# Antibody Fv designs against a Sinorhizobium DUF1344 protein

The target was a DUF1344 domain-containing protein from Sinorhizobium, possibly a single domain of it. Its site consisted mostly of strands and loops rich in histidine, arginine and aromatic residues.

Target sequence: MSTFVKSTVLAVFIGFGAGAASAATVSGTIEHVYPRHHTIMLNDHLFRMSTRAFDSARMRRGEAVRVTYHWRHGHRWATEIRSV

Starting Fv: VH: EVQLQESGPSLVKPSQTLSLTCSVTGDKDSSEMQSWIRKFPGNKLEYMGYIEDKDETWYHPSLKSRISITRDTSKNQYYLQLNSVTTEDTATYYCASHQATVWGAGTTVTVSS VL: DIVLTQSPATLSVTPGDSVSLSCRASQSRDIHRHWYQQKSHESPRLLIKYGDVRASGIPSRFSGSGSGTDFTLSINSVETEDFGMYFCQQWWDDPYTFGGGTKLEIK

Folding the sequences together gives this model.
């Protein structure tokens, strides 16, 4: 289970060694926030997150952020968003 | 600036294997999702499957027994293999990136004796 | 599987008309994300992403709206280059599915 906060990095460490999940990081300005879908758009890409994480992060359009994500079932799942 | 181009045969006989290549050029994160989509005569579109980071794949259940999607990141290519084709596999085949926001030009494959 | 039903199947219009194309999903999950245009001999072009966001370079006469099961693509003042096929797509749940398309043709 991922713990997700806007201003504080809380990494979810899922196993260590062979097969460990790899995370990617991207920076940019939030272009859109989609509350009904619990998603944001950044660098022309959609990032999905859990309902709890979305509600607690309170992201806004125009905010500069750094997003850590992994792919899950064809979606970019954000595990961390930090204000830059 | 990402561009995709499909290549492969335009005619395949029933029971043979269809093999297509998607070549990717431009700025592209090699860890991003890559997909194959086909359009049948009559304008029906089917999302066949995709490959994502760590080479994990998803295949449409109706194709799962005969489809394979692979890639070679050193060549910026990914591949579709569809076994045991029938005339009902006649379609235009597209590769696509970013959950189908960027599409290749498409290649038409006819399955016929 | 989520079935997307597009209506009408064919829409015959004169340039300058304004039109609406419908895409309805078989399930209540809000999943209609993309609209594509495909002209003869071309690959699909992304018009609208995420239900209501125009893709880069798409004219303002195109707009998307809707939520839940019902999504609409609107074209204000159709131009001659707009004739062709229009597809909606959901990618929220696998298998990802497309609507059957609406053909926009000149009257």
């Amino acid at each position: 289970m991922s713990t997700f906060v806007k201003s504080t990095v809380l990494a979810v460490f899922i196993g260590f060694g062979a097969g460990a999940a790899s995370a990617a990081t991207v920076s940019g300005t939030i272009e859109h926030v989609y509350p009904r879908h619990h998603t944001i758009m950044l660098n022309d890409h959609l990032f999905r997150m859990s309902t709890r994480a979305f509600d607690s992060a309170r992201m806004r359009r125009g905010e500069a952020v750094r997003v850590t994500y992994h792919w899950r079932h064809g979606h970019r799942w954000a595990t961390e968003i930090r204000s830059v | 600036e990402v561009q995709l181009q499909e290549s492969g045969p335009s005619l395949v006989k029933p029971s043979q294997t269809l093999s297509l290549t998607c070549s990717v050029t431009g700025d592209k994160d090699s860890s991003e999702m890559q997909s194959w989509i086909r359009k049948f005569p009559g304008n029906k579109l089917e999302y066949m499957g995709y490959i994502e980071d760590k080479d994990e794949t998803w295949y449409h259940p109706s194709l799962k027994s005969r489809i394979s999607i692979t890639r070679d990141t050193s060549k910026n290519q990914y591949y579709l293999q569809l076994n045991s084709v029938t005339t009902e596999d006649t379609a235009t085949y597209y590769c696509a990136s970013h959950q189908a926001t960027v599409w290749g030009a498409g290649t038409t494959v006819t399955v016929s004796s | 599987d989520i079935v997307l039903t597009q209506s009408p199947a064919t829409l015959s219009v004169t340039p300058g008309d304004s039109v609406s194309l419908s895409c309805r999903a078989s399930q209540s999950r809000d999943i209609h994300r993309h609209w594509y245009q495909q002209k003869s001999h071309e690959s699909p072009r992304l018009l609208i992403k995420y239900g209501d966001v125009r893709a880069s370079g798409i004219p303002s006469r195109f707009s998307g709206s809707g939520s839940g099961t019902d999504f609409t693509l609107s074209i204000n003042s159709v131009e001659t280059e707009d004739f062709g096929m229009y597809f909606c797509q959901q990618w929220w749940d696998d298998p990802y599915t497309f609507g059957g398309g609406t053909k926009l043709e000149i009257k």

One part of the site ran from Y34 to R48 and another from Y69 to R76, with the helical S22 nearby. Target residues are written without a prefix, while H: and L: mark the binder's heavy and light chains, each numbered sequentially. Every structure and binding effect described here was computed rather than measured, and remains a prediction however plausible. Each design was made from, and compared with, the best one so far, called the parent.

## CDR-H1, CDR-H2 and CDR-L2

Design 1 combined H:S31R in CDR-H1 with H:Y50I in CDR-H2. The starting Fv could not be placed reliably on the target, so neither old residue had assignable contacts. The pair was disfavored by the calculation and dropped. Placement stayed uncertain, leaving no structural explanation.

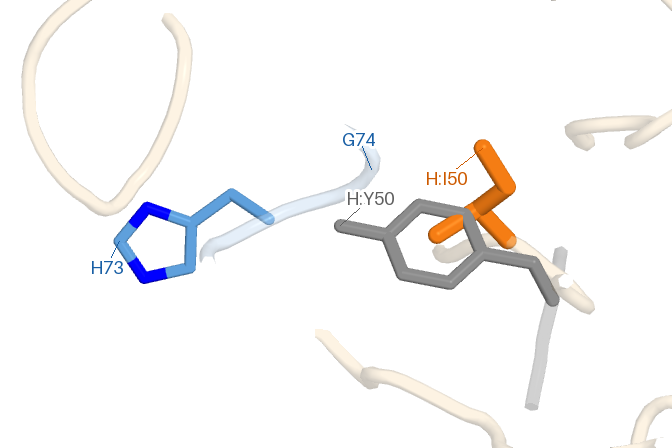
H:Y50I near target H73 and G74, with the old side chain in gray, the new one in orange and target residues in blue. These views use one predicted model apiece and draw its polar contacts as dashes; the text follows the consensus of the predictions, so the two can differ.

Design 2 paired H:M33W, which enlarged a CDR-H1 side chain, with L:Y50E, which exchanged a CDR-L2 ring for an acid. The old contacts were again unknown. It was inferior by the score and was set aside. Without a dependable pose, the cost could not be traced to either bulk or charge.

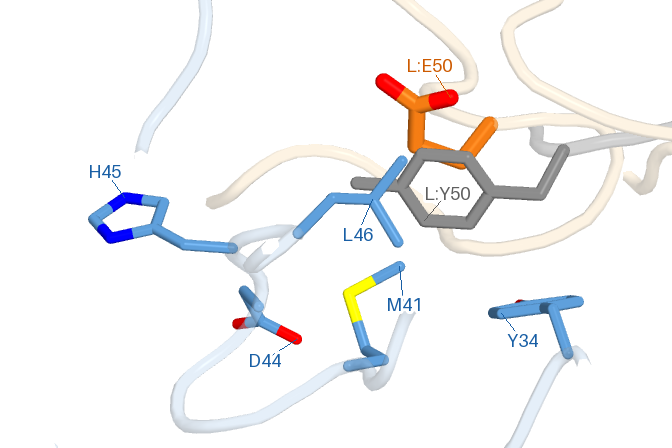
L:Y50E beside target Y34, M41, D44, H45 and L46.

Design 3 changed the same unplaced residues with H:M33V and L:Y50M. The calculation rated it about level with the parent, which was retained. These hydrophobic replacements also yielded no settled binding mode.

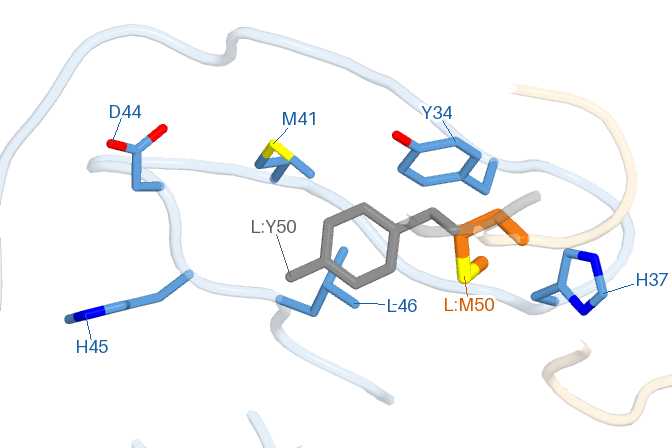
L:Y50M beside target Y34, H37, M41, D44, H45 and L46.

Design 4 introduced H:D53P in CDR-H2, replacing an aspartate with no known partners. The modelled interaction became far stronger, and this design became the parent. The Fv now took a defined position, with H:P53 against W71. Proline restricts the backbone and offers a nonpolar ring to the indole, so it may have both shaped the loop and suited this surface better than a carboxylate.

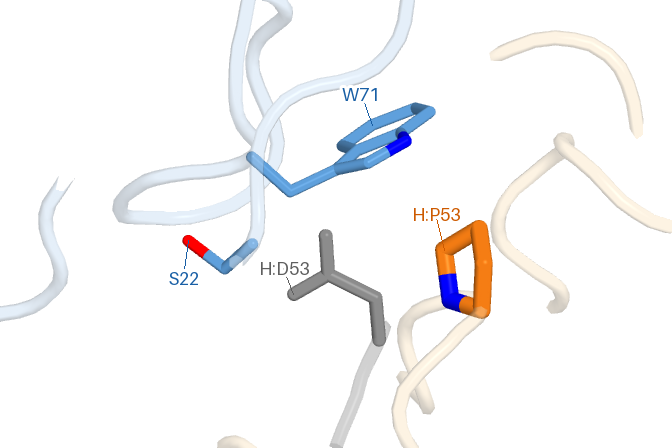
H:D53P with target S22 and W71.

## The CDR3 loops and their CDR1 neighbors

Design 5 joined H:M33P with L:W92H in CDR-L3. H:M33 had rested on W71 and G74, while L:W92 had lain against H37, T39 and R48 and hydrogen-bonded through its backbone to R48 and H75. The result was inferior by the score, and neither change was kept.

H:P33 reached W71 but not G74. L:H92 preserved the backbone bonds and added a hydrogen bond to R48, but lacked the tryptophan's packing. Elsewhere, H:E52 lost its bond to the H73 backbone, while H:H98 gained contacts with W71 and G74. Losing methionine's reach may have hurt, although the changes were not separated.

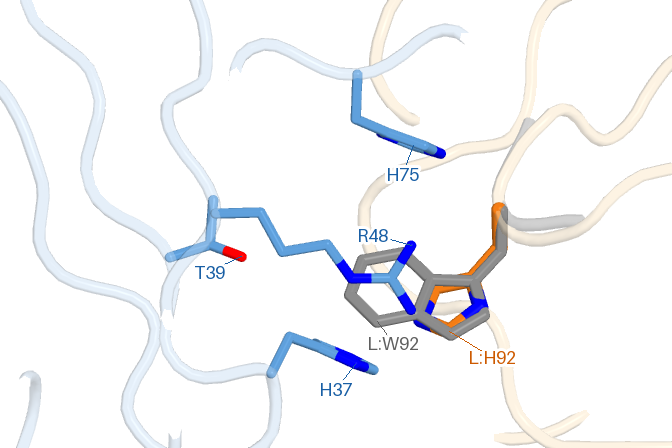
L:W92H among target H37, T39, R48 and H75.

Design 6 carried H:H98L in CDR-H3 and L:R29V in CDR-L1. H:H98 had only grazed H45, and L:R29 had no persistent partner. The calculation favored the pair, and both were carried forward.

H:L98 settled against W71, while L:V29 stayed off the target. H:E32 gained a hydrogen bond and packing with Y69, and the H:D29 backbone bonded to R76. In exchange, H:S31 lost its backbone bond to W71, and L:D30 lost its packing and salt bridge with R36. More nonpolar cover for W71 was a plausible benefit, but neither change could be credited alone.

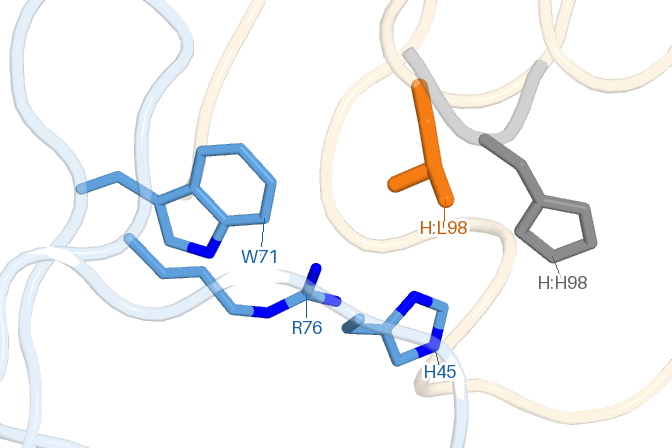
H:H98L with target H45, W71 and R76.

Design 7 made L:D30E, lengthening a CDR-L1 acid that had touched and hydrogen-bonded to H37. The modelled interaction was essentially unchanged, so the parent stood. Glutamate made the same contacts, suggesting that either length served.

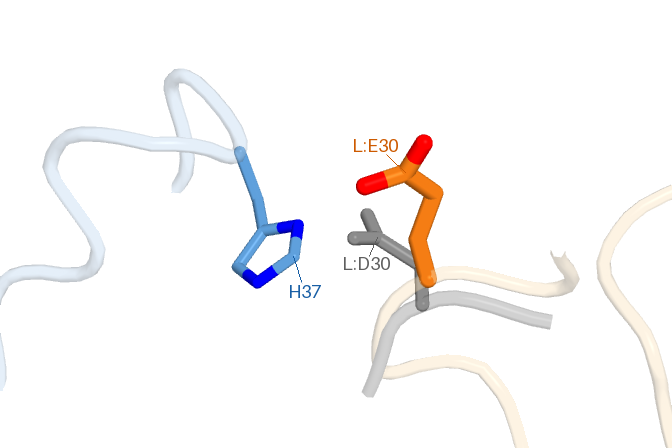
L:D30E next to target H37.

Design 8 made H:Q34W, at a CDR-H1 residue with no lasting target contact. It was strongly disfavored by the calculation and discarded. The Fv no longer had a reliable placement. Direct contacts did not explain this, though the large indole may have crowded the Fv's interior and displaced its binding loops.

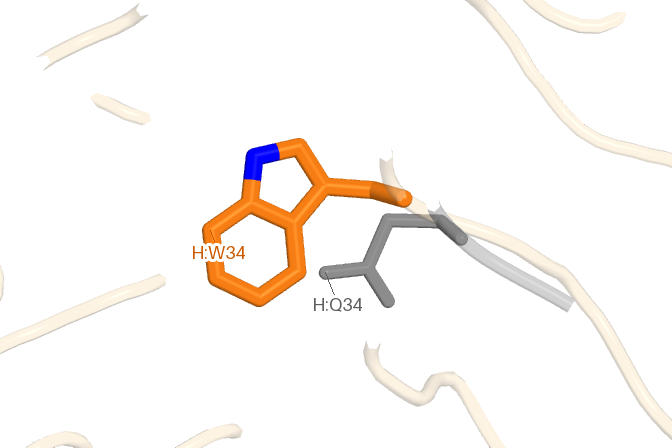
H:Q34W, with no target residue near enough to be drawn.

Design 9 introduced L:Y96L in CDR-L3, where the tyrosine had hydrogen-bonded to the H73 backbone. The modelled interaction became much weaker, and tyrosine was retained. Leucine made no consistent contact, and H:Y50 also lost its bond to the H73 backbone and its packing on G74. The tyrosines from both chains probably held this target loop together, using hydroxyl groups that leucine lacks.

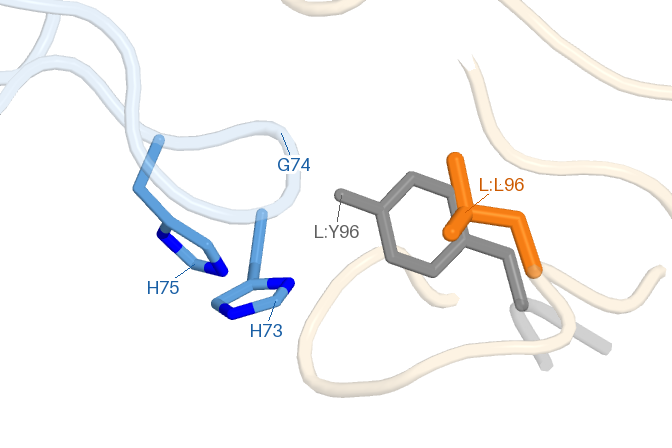
L:Y96L near target H73, G74 and H75.

## CDR-H1 and the surface around W71

Design 10 combined H:M33P with L:H32F in CDR-L1. H:M33 had covered W71 and G74, and L:H32 had leaned on H75. By the score, this was inferior to the parent, which stayed.

L:F32 reached L46 and R48 as well as H75, whereas H:P33 again missed G74. H:D29 let go of R76 and H:E32 of Y69, although H:S31 regained its backbone bond to W71 and H:L98 met G74. Proline at H:33 had now appeared in two disfavored designs, making it the likelier cause without proving it.

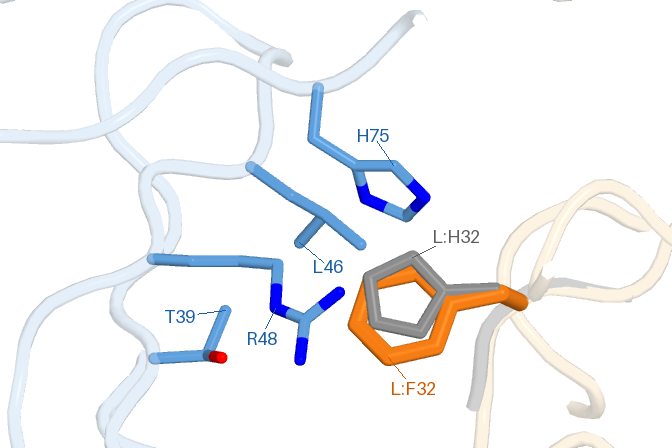
L:H32F among target T39, L46, R48 and H75.

Design 11 paired H:E32W with L:Y96T. H:E32 had packed against and hydrogen-bonded to Y69 and W71, and had formed a salt bridge with R76. L:Y96 had bonded to the H73 backbone. The calculation disfavored this design heavily, and it was dropped. No trustworthy pose remained. Given design 9, removing the tyrosine might have been enough, so the effect of H:W32 stayed unknown.

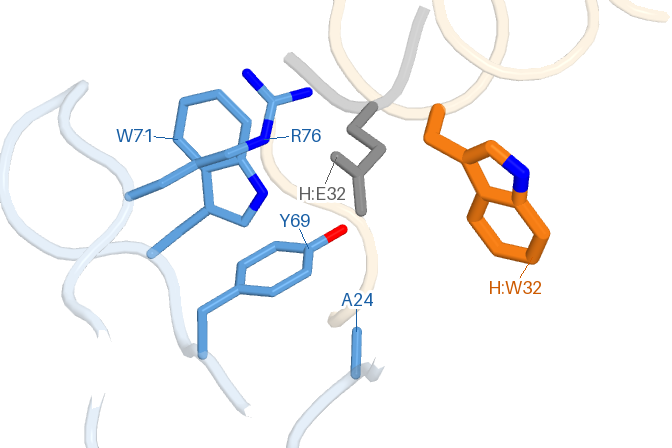
H:E32W, overlaid on the parent's pose, with target A24, Y69, W71 and R76.

Design 12 made H:E32L alone, replacing the same glutamate that had engaged Y69, W71 and R76. It scored about even with the parent and was not adopted. Leucine kept only the packing on W71. The bonds from H:D29 to R76 and from H:Y50 to the G74 backbone also disappeared, as did the contact of H:L98 with W71. The glutamate's polar contacts apparently brought little net benefit, perhaps because they came at the cost of shedding water.

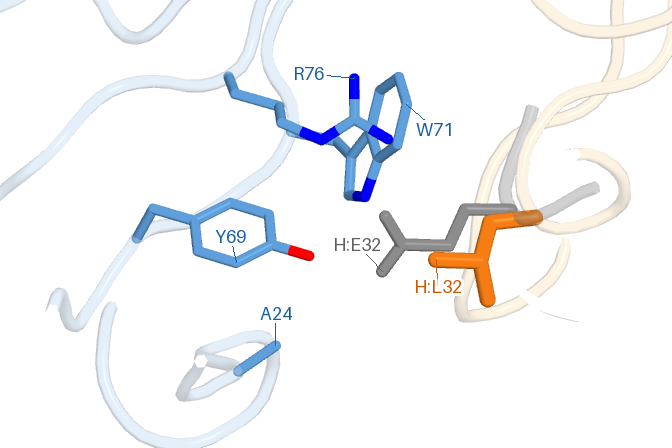
H:E32L with target A24, Y69, W71 and R76.

Design 13 combined H:M33A and H:L98N. Both old residues had lain against W71, with H:M33 also touching G74. The modelled interaction weakened, and the parent was kept.

H:A33 retained W71 but lost G74, and H:N98 left W71 to hydrogen-bond with R76. H:E32 shifted from Y69 to H45, and H:D29 lost its bond to R76. Thinner nonpolar cover over W71 and G74 was a likely reason, though each change's share was unresolved.

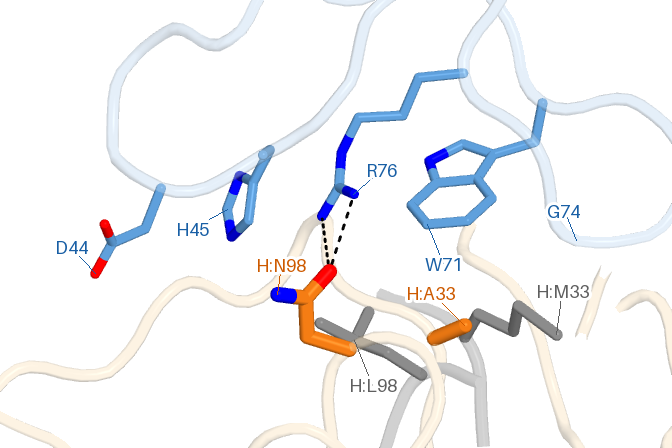
H:L98N and H:M33A with target D44, H45, W71, G74 and R76.

## The light chain around H37 and R48

Design 14 brought together L:I31P in CDR-L1 and L:W92H in CDR-L3. L:I31 had contacted Y34, H37 and L46. In this parent, L:W92 had rested on R48 and bonded through its backbone to H75. The design proved superior by the score and became the parent.

L:P31 sat against Y34, T39 and L46. L:H92 touched H37, kept the bond to H75, and bonded to R48 through both backbone and side chain. L:S28 gained hydrogen bonds to H37 as L:D30 released it, L:H32 bonded to T39, and H:E32 lost its packing on Y69. Proline may have reset CDR-L1 in a way that complemented the smaller, more polar histidine. L:W92H had also been part of the disfavored design 5, a reminder that a paired result cannot judge either change alone.

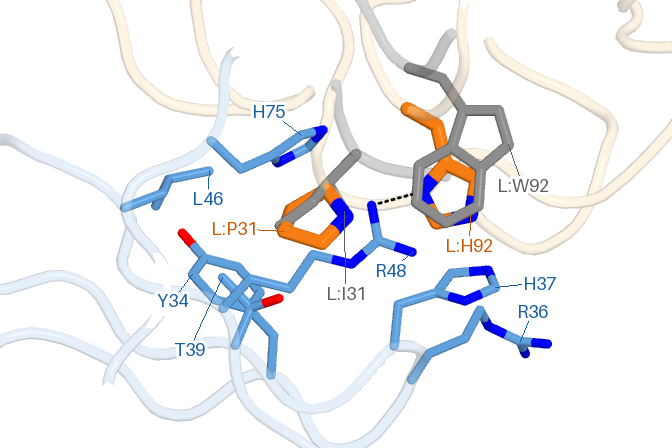
L:I31P and L:W92H with target Y34, R36, H37, T39, L46, R48 and H75.

Design 15 made L:D93E in CDR-L3, where the aspartate had just brushed R48. The calculation showed no real preference, and the parent remained. Glutamate found no stable partner, consistent with a peripheral position that contributed little.

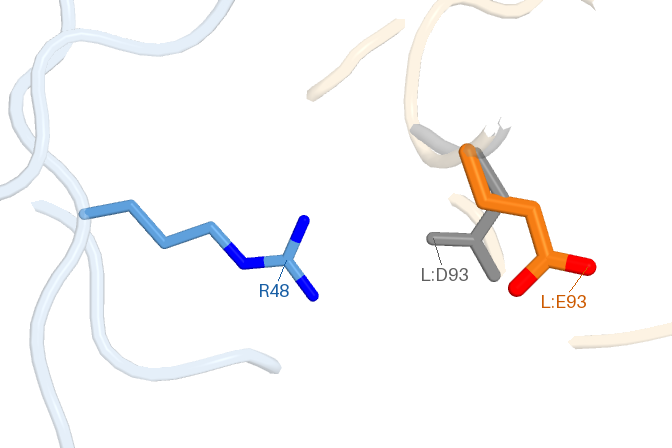
L:D93E near target R48.

## The whole interface

Design 14 was the best overall, carrying H:D53P, H:H98L, L:R29V, L:I31P and L:W92H. It was far superior to the start by the score, and its interface was predicted with confidence.

Final Fv: VH: EVQLQESGPSLVKPSQTLSLTCSVTGDKDSSEMQSWIRKFPGNKLEYMGYIEPKDETWYHPSLKSRISITRDTSKNQYYLQLNSVTTEDTATYYCASLQATVWGAGTTVTVSS VL: DIVLTQSPATLSVTPGDSVSLSCRASQSVDPHRHWYQQKSHESPRLLIKYGDVRASGIPSRFSGSGSGTDFTLSINSVETEDFGMYFCQQWHDDPYTFGGGTKLEIK

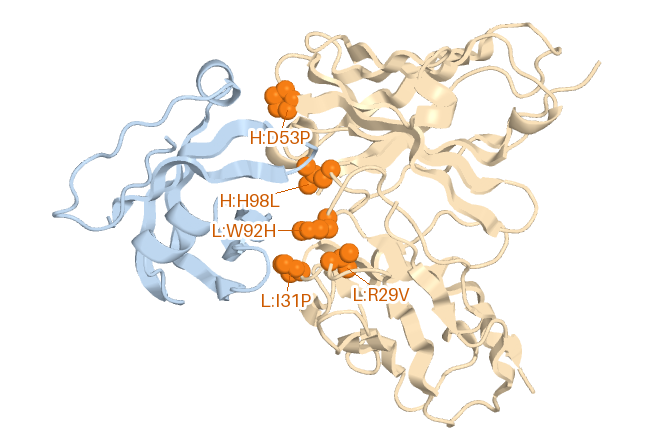
The final complex, with the target in pale blue, the binder in pale orange and side chains that differ from the start as orange spheres.

The predictions favored nonpolar packing around W71, most clearly from proline at H:53, alongside a methionine at H:33 long enough to reach G74. H:32 accepted either glutamate or leucine. Leucine at H:98 belonged to a favored pair, although its W71 contact did not persist in the final model. At H73 and G74, the favored design offered hydrogen bonds to the target backbone from H:Y50, H:E52, H:Q99 and L:Y96, with the best evidence for tyrosine at L:96.

Across Y34 to R48, the calculation preferred proline at L:31 together with histidine at L:92. Aromatic L:Y50 and L:W91 covered L46, and L:K49 formed a salt bridge with D44, though none of these was tested alone.

The predictions argued against tryptophan at H:34 and against replacing L:Y96. Less firmly, since the evidence came from pairs, they also argued against proline or alanine at H:33. Lengthening the acids at L:30 or L:93 brought no predicted gain.